The target is a protein-tyrosine-phosphatase, or possibly one domain of it, from the notothenioid fishes. The site is a largely helical surface where greasy side chains lie among charged ones, with loops along its edges. The binder is a 118-residue nanobody, numbered sequentially along the chain rather than by an antibody scheme.

Target sequence: MLQLCQVTRSLFISNCRSACSEELLQRENITFVINVSKKQPFPADVQRWQTLRIPVYDDPNEDLLSHFDRSADSIQQEALRGGRSLVYCKNGRSRSATICIAYLMKHREMKLFEAKLVRNI

Starting nanobody: QVQLQESGGGLVQAGGSLRLSCAASAALSSFLGMGWYRQAPGKERAAAAAANIFGGTEAADSVKGRFTISRDNAKNTVYLQMNSLKPEDTAVYYCAALSYRGPATDYWGQGTQVTVSS

Computed backbone of the complex, before any changes:
Amino acid sequence: MLQLCQVTRSLFISNCRSACSEELLQRENITFVINVSKKQPFPADVQRWQTLRIPVYDDPNEDLLSHFDRSADSIQQEALRGGRSLVYCKNGRSRSATICIAYLMKHREMKLFEAKLVRNI
Amino acid sequence: QVQLQESGGGLVQAGGSLRLSCAASAALSSFLGMGWYRQAPGKERAAAAAANIFGGTEAADSVKGRFTISRDNAKNTVYLQMNSLKPEDTAVYYCAALSYRGPATDYWGQGTQVTVSS
């Protein structure tokens, strides 16, 4: 089943298969696409979207830490100008969830003990 | 597999202080945050205080102003400074950490008993 999971009013998370459905991105009014992978594709008509690639494998030794500030700030800036962001990785469960949690902690005052709920999406 | 090892619990008189330590077997930068839960006899485990990777802190209302969380990155250790202790602070205190490396998982310490006598 293809779907974008809503995290906030302006933030969505998914796997790559769903993120590459241009119909689904248009239906949800996505304006900014963050691809947290080295090899997963962007949607085909990439010119329609502002994009950011965070080039990491799904590997415990990959350096996600160095990407937290920029990605969290980019999601916030898009939200402040009325846009809607999608964050995805291959499976939509680890790398993308971590980036979403980083945003929520930095800009939405997410408590550490609440962060588990985002991981279960 | 990350291990968390707690220390510093014990018996203290009301009004006293204790410092709890939680040593992690991995760099603290491996976690989105670390913190302390506590469980009083007959009650559910409840959040006490935590710090996230961005330096933000949180604390339960019952401990605000009395408990301070800090970290020593060189020793991979998080501290809970507990001042002005009250009998109602009596509980088992658990260290917890939220990892972002590998499978998203929580790590828990074994717990350390804090007993505050009147």
């Amino acid at each position: 089943m293809l779907q974008l999971c809503q995290v906030t009013r302006s933030l969505f998370i998914s796997n790559c298969r769903s993120a590459c459905s241009e119909e689904l991105l248009q239906r949800e009014n996505i304006t900014f696409v963050i691809n947290v992978s080295k090899k997963q594709p962007f949607p085909a008509d990439v010119q329609r979207w502002q994009t950011l690639r965070i080039p990491v494998y799904d590997d415990p030794n990959e350096d996600l830490l160095s990407h937290f500030d920029r990605s969290a700030d980019s999601i916030q800036q898009e939200a402040l100008r009325g846009g809607r962001s999608l964050v995805y990785c291959k499976n939509g469960r680890s790398r993308s969830a971590t980036i979403c949690i980083a945003y929520l902690m930095k800009h939405r005052e997410m408590k550490l003990f609440e962060a588990k709920l985002v991981r279960n999406i | 597999q990350v291990q968390l090892q707690e220390s510093g619990g014990g018996l203290v008189q009301a009004g006293g202080s204790l410092r709890l330590s939680c040593a992690a077997s991995a760099a603290l930068s491996s976690f989105l945050g670390m913190g302390w839960y506590r469980q009083a006899p007959g009650k559910e485990r409840a959040a006490a205080a935590a710090a996230n990777i961005f330096g933000g802190t949180e604390a339960a209302d019952s401990v605000k102003g009395r408990f301070t969380i800090s970290r020593d990155n060189a020793k991979n250790t998080v501290y809970l400074q507990m001042n002005s202790l009250k009998p109602e602070d009596t509980a088992v205190y658990y260290c917890a950490a939220l990892s972002y490396r590998g499978p998203a998982t929580d790590y828990w310490g074994q717990g350390t008993q804090v007993t505050v006598s009147s």

All the structures and outcomes here come from a structural model, so they are predictions that no experiment has checked. Each step changes the best design so far and is compared with it.

The first step, L32I + Y100L, gives a much poorer predicted binder. In the starting design, CDR1's Leu32 lies against the target's Phe68, Ile101 and Met105, while CDR3's Tyr100 covers the target's Leu64, Phe68 and Thr98. The variant has no reliably modelled position on the target. Both new side chains are still hydrophobic, which suggests that shape matters here, but either change could be responsible.

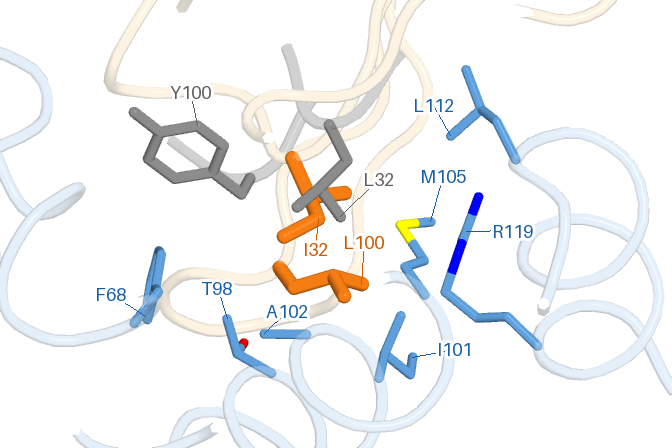
L32I + Y100L near the target's Phe68, Thr98, Ile101 and Met105, with old side chains in gray, new ones in orange and target residues in blue. Throughout, dashed lines are the polar contacts of just the one model drawn; the discussion ignores those that don't recur across predictions.

With F54E, the nanobody is a far poorer predicted binder. Phe54, in CDR2, rests on the target's Phe68, Ala102, Met105 and Lys106. Glutamate could in principle pair with that lysine, but it gives up a broad nonpolar ring for a charge that prefers water, and the model finds no convincing complex.

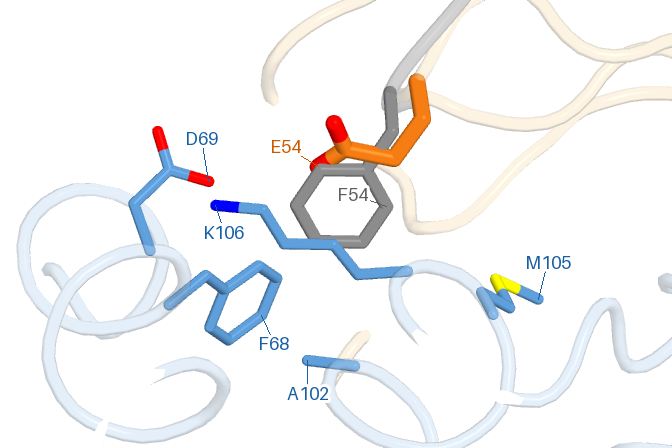
F54E beside the target's Phe68, Ala102, Met105 and Lys106.

S29Y + A50W also makes a much poorer predicted binder. The nanobody's Ser29 only grazes the target's Leu65, while its Ala50 sits against the target's Leu112 and Phe113. Tryptophan may be too large for a spot that a methyl group already reaches across. With two changes and no dependable structure, that remains a guess.

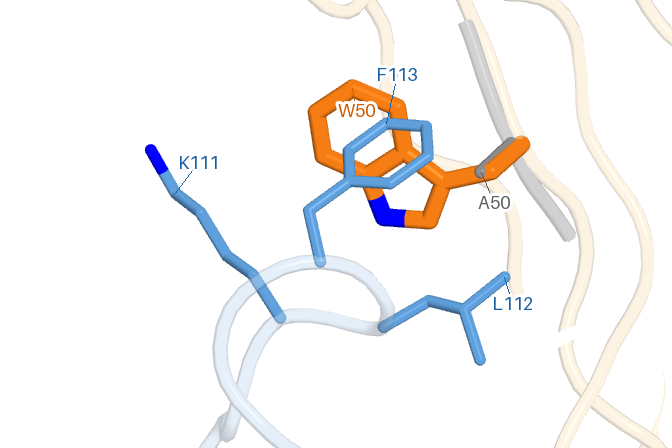
A50W, with the variant laid onto the earlier design's pose, near the target's Lys111, Leu112 and Phe113.

Next is F54R, a far poorer predicted binder. Arginine is long enough to reach the surface that Phe54 covers, but it would bring a positive charge near the target's Lys106, and the docking becomes uncertain. Since both charges fare badly, the loss of the hydrophobic ring is the likelier common cause.

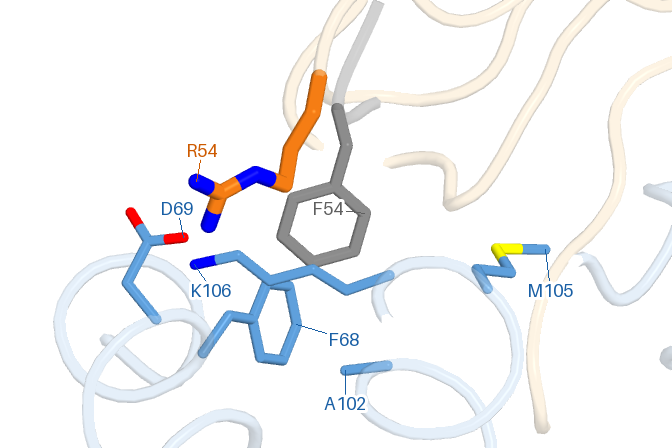
F54R, with the variant laid onto the earlier design's pose, near the target's Phe68, Ala102, Met105 and Lys106.

G35W yields a much poorer predicted binder. Gly35, in CDR1, makes only glancing contact with the target's Leu112, which might suggest a gap to fill. Yet the model cannot settle on a complex with tryptophan there, perhaps because the large ring crowds the target or the nanobody's own neighboring residues.

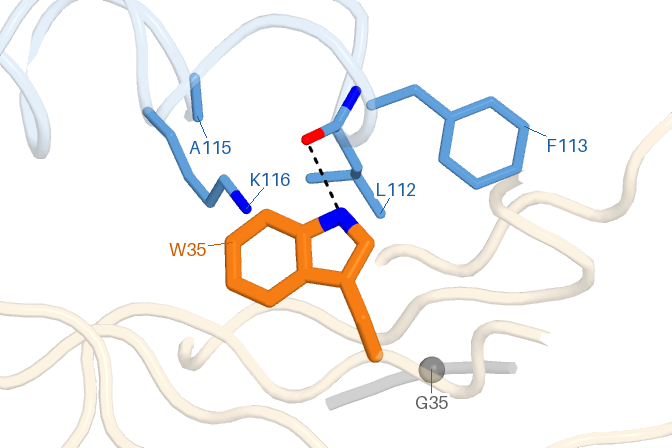
G35W near the target's Leu112, Phe113, Ala115 and Lys116.

The I53A variant is a far poorer predicted binder. Ile53, in CDR2, leans on the target's Leu65 and Phe68, a natural match for a branched hydrocarbon. Alanine probably cannot supply the same contact, though the modelled complex is too uncertain to show it.

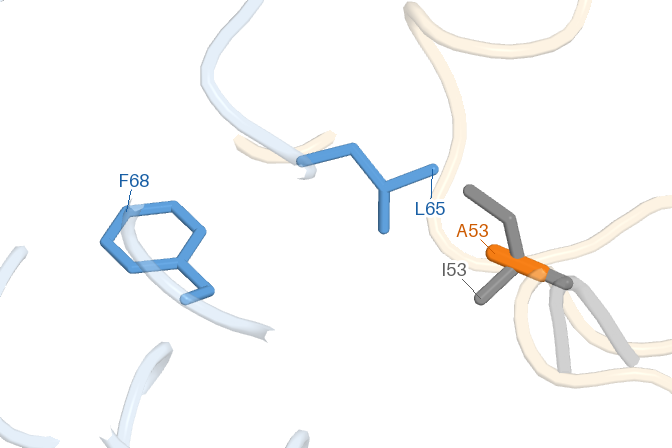
I53A next to the target's Leu65 and Phe68.

E58I produces a poorer predicted binder. The nanobody's Glu58 runs along the target's Lys111, Leu112 and Phe113 and forms a hydrogen bond to the backbone of Leu112. Isoleucine might suit the two greasy neighbors, but its side chain cannot make that bond. This may be why the variant has no clear placement.

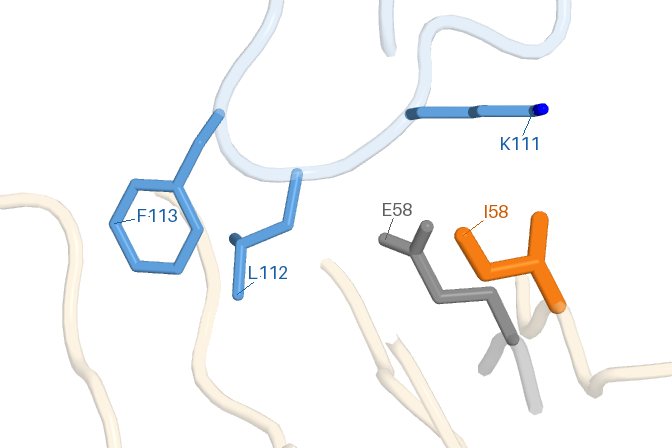
E58I alongside the target's Lys111, Leu112 and Phe113.

Y100R leaves the nanobody a much poorer predicted binder. It replaces the ring that lies over the target's Leu64, Phe68 and Thr98 with a flexible, charged chain, and no trustworthy complex emerges. This mostly nonpolar patch probably offers little to repay the cost of pulling arginine out of water.

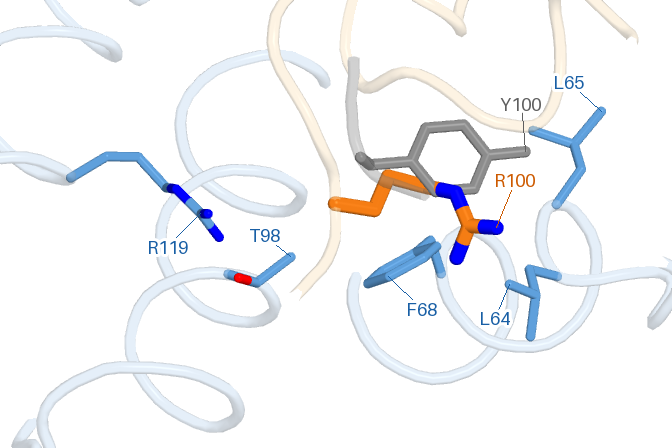
Y100R among the target's Leu64, Leu65, Phe68, Thr98 and Arg119.

I53L is a poorer predicted binder. Leucine offers the target's Leu65 and Phe68 the same atoms as isoleucine, with the branch one carbon farther from the backbone. Even this leaves the docking in doubt, so the position seems to depend on more than size and greasiness.

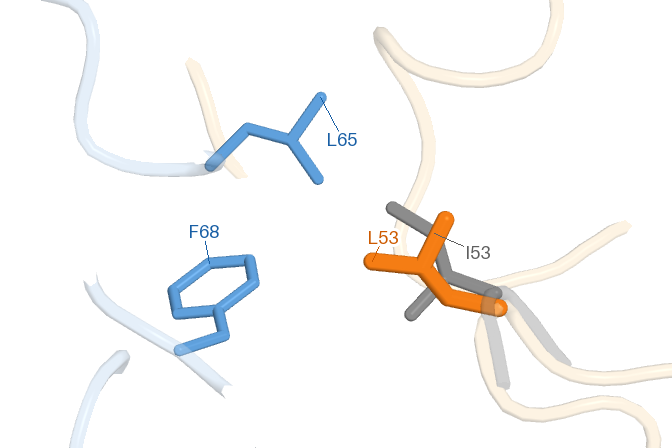
I53L next to the target's Leu65 and Phe68.

L32D results in a far poorer predicted binder. The nanobody's Leu32 is surrounded by the target's Phe68, Ile101 and Met105, none of which can balance a negative charge. The model gives no reliable structure, as might be expected if aspartate resists burial in such an oily hollow.

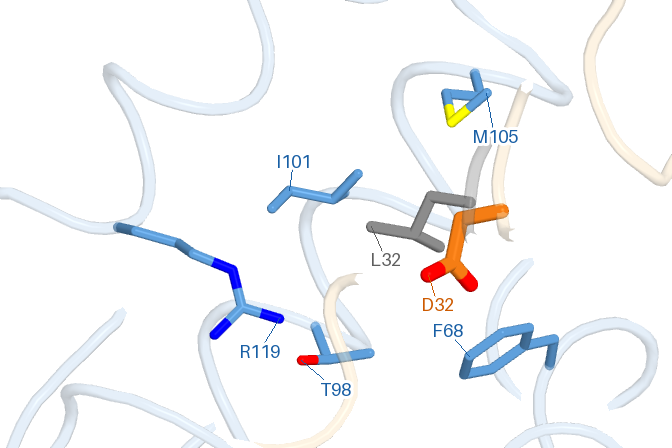
L32D near the target's Phe68, Ile101 and Met105.

With I53G, the design is a poorer predicted binder. The side chain that meets the target's Leu65 and Phe68 is gone altogether, and the placement is again uncertain. The drop is smaller than with alanine, which the contacts do not explain. Isoleucine simply does better than all three replacements.

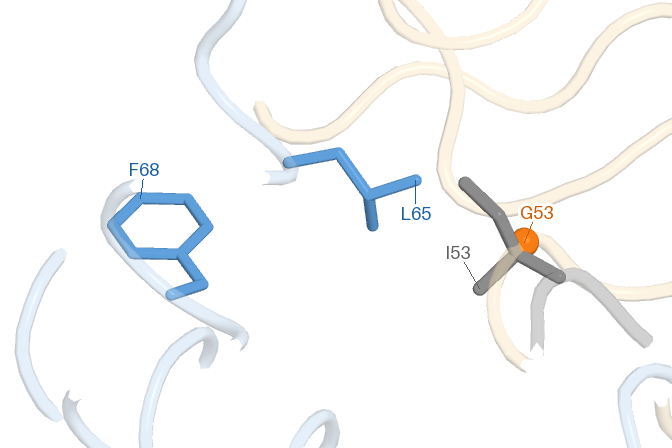
I53G next to the target's Leu65 and Phe68.

L32A + A50V gives a much poorer predicted binder. One change shortens the side chain that reaches the target's Phe68, Ile101 and Met105, and the other adds bulk against its Leu112 and Phe113. A cavity at the first spot or crowding at the second could be the cause, and there is no credible complex to tell them apart.

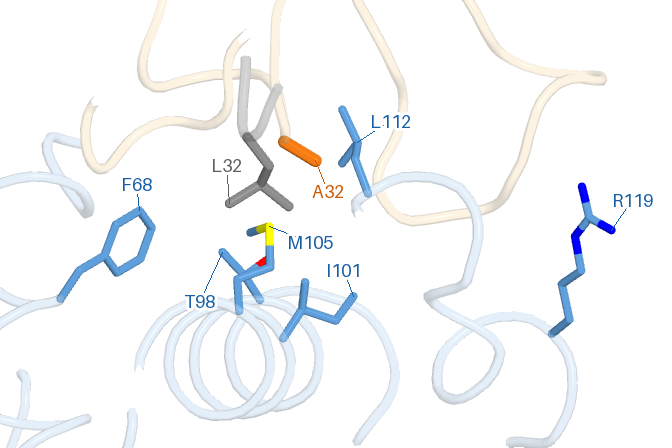
L32A near the target's Phe68, Ile101 and Met105.

F54Q is a far poorer predicted binder. Glutamine is polar but uncharged, and the model still cannot place the nanobody with any certainty. Together with the glutamate and arginine variants, this suggests that the target's Phe68, Ala102 and Met105 need a broad hydrophobic partner, and that avoiding charge is not enough.

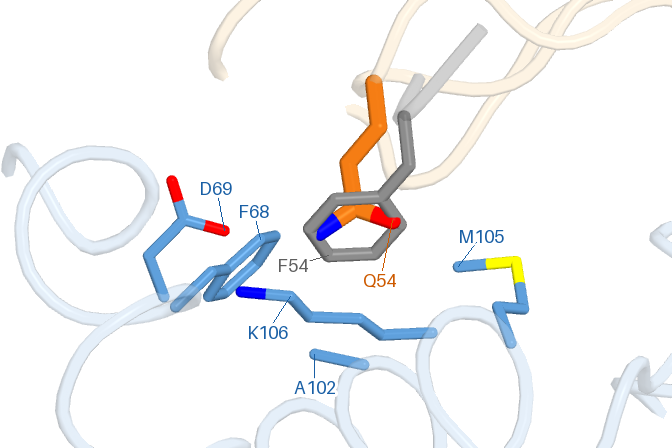
F54Q beside the target's Phe68, Ala102, Met105 and Lys106.

G33Q makes a much better predicted binder. Gly33, in CDR1, hardly reaches the target's Leu112, whereas glutamine settles against the target's Met105. Having a side chain here may fill empty space, steady the loop, or both.

The gain comes despite losses elsewhere. The nanobody's Ala50 slips off the target's Leu112. Its Glu58 loses both the contact with Lys111 and the hydrogen bond to Leu112, and ends up near the like charge of the target's Glu109. The variant becomes the best design so far, the first to replace the starting one.

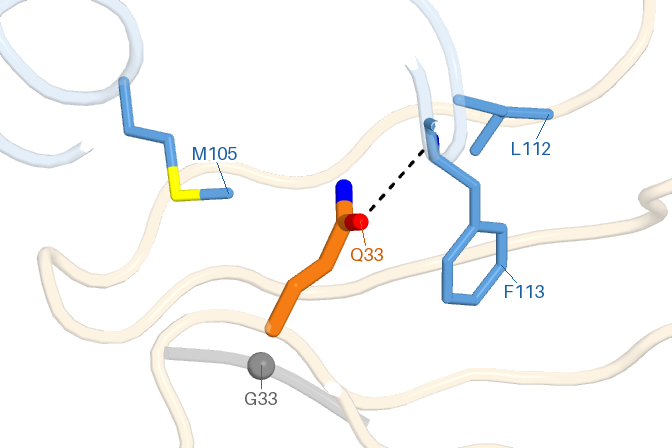
G33Q near the target's Met105, Leu112 and Phe113.

Adding D106Y gives a better predicted binder. Asp106, in CDR3, forms a salt bridge with the target's Lys116, and tyrosine trades this for contact with the target's Ala115. An exposed salt bridge is often worth little because water competes for both partners, so a ring lying on the helix may be more useful.

Elsewhere, the nanobody's Leu32 reaches the target's Ala102 and its Glu58 moves clear of Glu109, although its Ser99 loses a backbone hydrogen bond to the target's Arg119. Tyr106 is carried forward with Gln33.

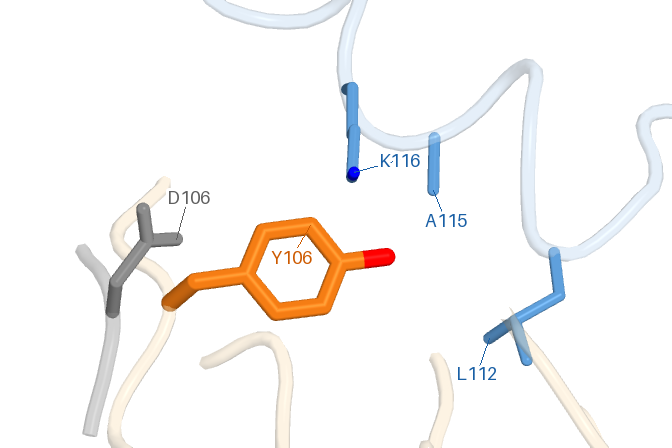
D106Y near the target's Leu112, Ala115 and Lys116.

Q33A + Y100W is a better predicted binder. The nanobody's Ala33 keeps the contact with the target's Met105 and adds Leu112, so glutamine's length and amide are apparently not essential. Trp100 stays on the target's Leu64 and Phe68 and exchanges Thr98 for Leu65, spreading its larger ring across three hydrophobic residues.

The nanobody's Glu58 regains its contact with Lys111 and its hydrogen bond to the backbone of the target's Leu112, and Tyr106 now bonds to that backbone too. A few contacts lapse, including those of the nanobody's Ile53 with Leu65 and Tyr106 with Ala115. Neither change can be credited alone, and both join the best design so far.

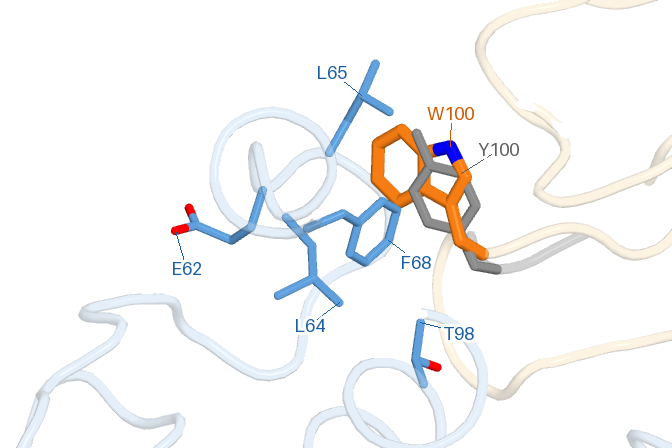
Y100W among the target's Leu64, Leu65, Phe68 and Thr98.

L98W turns this design into a much poorer predicted binder. Leu98, in CDR3, only brushes the target's Ile101, Met105, Leu112 and Ala115, and tryptophan makes firmer contact with the first two. Its neighbors on the nanobody shift, however. Leu32 trades Ile101 for Met105, Ala33 loses Met105, and Ala96 loses the target's Phe113. The ring seems to win its contacts by displacing others, and Leu98 stays.

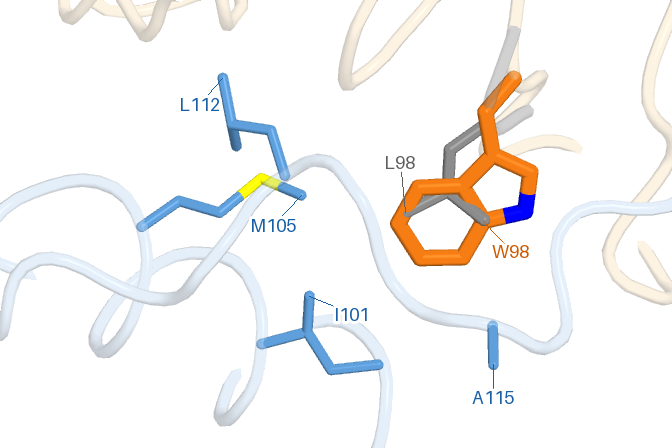
L98W near the target's Ile101, Met105, Leu112 and Ala115.

S29T + R101Y is a far poorer predicted binder. The nanobody's Thr29 meets the target's Leu65 more fully than serine does. Its Tyr101 lies against the target's Asp59 and Pro60 but lacks the hydrogen bond that Arg101 makes to the backbone of Pro60. Meanwhile, the nanobody's Trp100 leaves Leu65 and gains a backbone hydrogen bond to the target's Thr98. These trades do not clearly account for so large a drop, and neither change is kept.

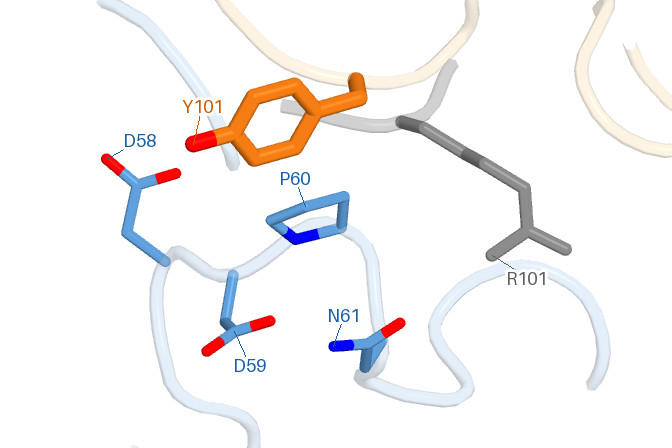
R101Y near the target's Asp58, Asp59, Pro60 and Asn61.

W100F is about as good a predicted binder as the best design so far. Phenylalanine keeps the target's Leu65 and Phe68 and swaps Leu64 for Thr98, while the nanobody's Arg101 loses its hydrogen bond to Pro60. The patch appears to accept more than one kind of aromatic ring, and that hydrogen bond looks dispensable here. With no clear gain, Trp100 remains.

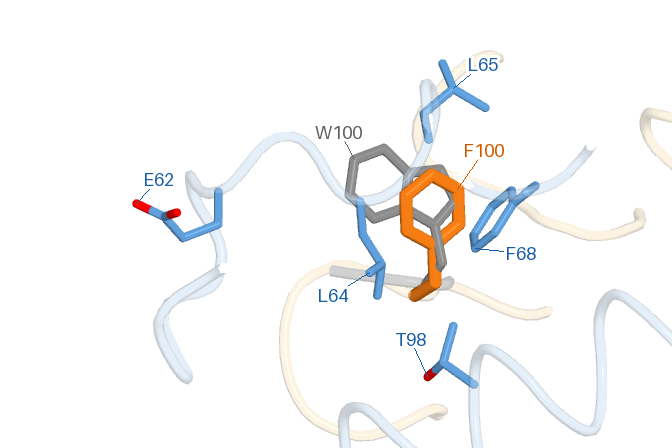
W100F among the target's Leu64, Leu65, Phe68 and Thr98.

The best design overall carries G33A + Y100W + D106Y relative to the start. It is a much better predicted binder than the starting nanobody, and its interface is modelled with confidence.

Final nanobody: QVQLQESGGGLVQAGGSLRLSCAASAALSSFLAMGWYRQAPGKERAAAAAANIFGGTEAADSVKGRFTISRDNAKNTVYLQMNSLKPEDTAVYYCAALSWRGPATYYWGQGTQVTVSS

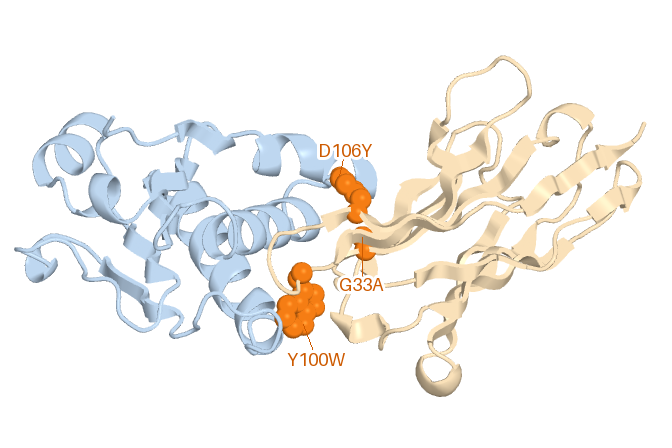
The whole final complex, with the target in pale blue, the nanobody in pale orange and the side chains that differ from the start as orange spheres.

The predictions favor a binder that covers the hydrophobic surface around the target's Phe68 and Met105 with well-fitted nonpolar side chains. On this nanobody, that means leucine at 32, isoleucine at 53, phenylalanine at 54 and an aromatic ring at 100, where tryptophan and phenylalanine do about equally well. Position 33 does better with a side chain than without, and alanine is enough to reach the target's Met105 and Leu112.

Around the target's Leu112 and Phe113, the predictions favor hydrophobic contact combined with hydrogen bonds to the backbone. The nanobody's Glu58 supplies one such bond. In the final model, its Tyr106 adds more while lying against the target's Leu112, Phe113, Lys116 and Arg119, and the framework residues Tyr37 and Trp108 help cover Phe113.

The changes to avoid, by these predictions, are charge at nanobody positions 32, 54 and 100, a polar amide at 54, and trimming or reshaping Ile53. Tryptophan at 35 or 98 is also disfavored, and extra bulk at 50 is suspect, though it was only tried alongside other changes. A light contact does not always mean there is room for a large ring.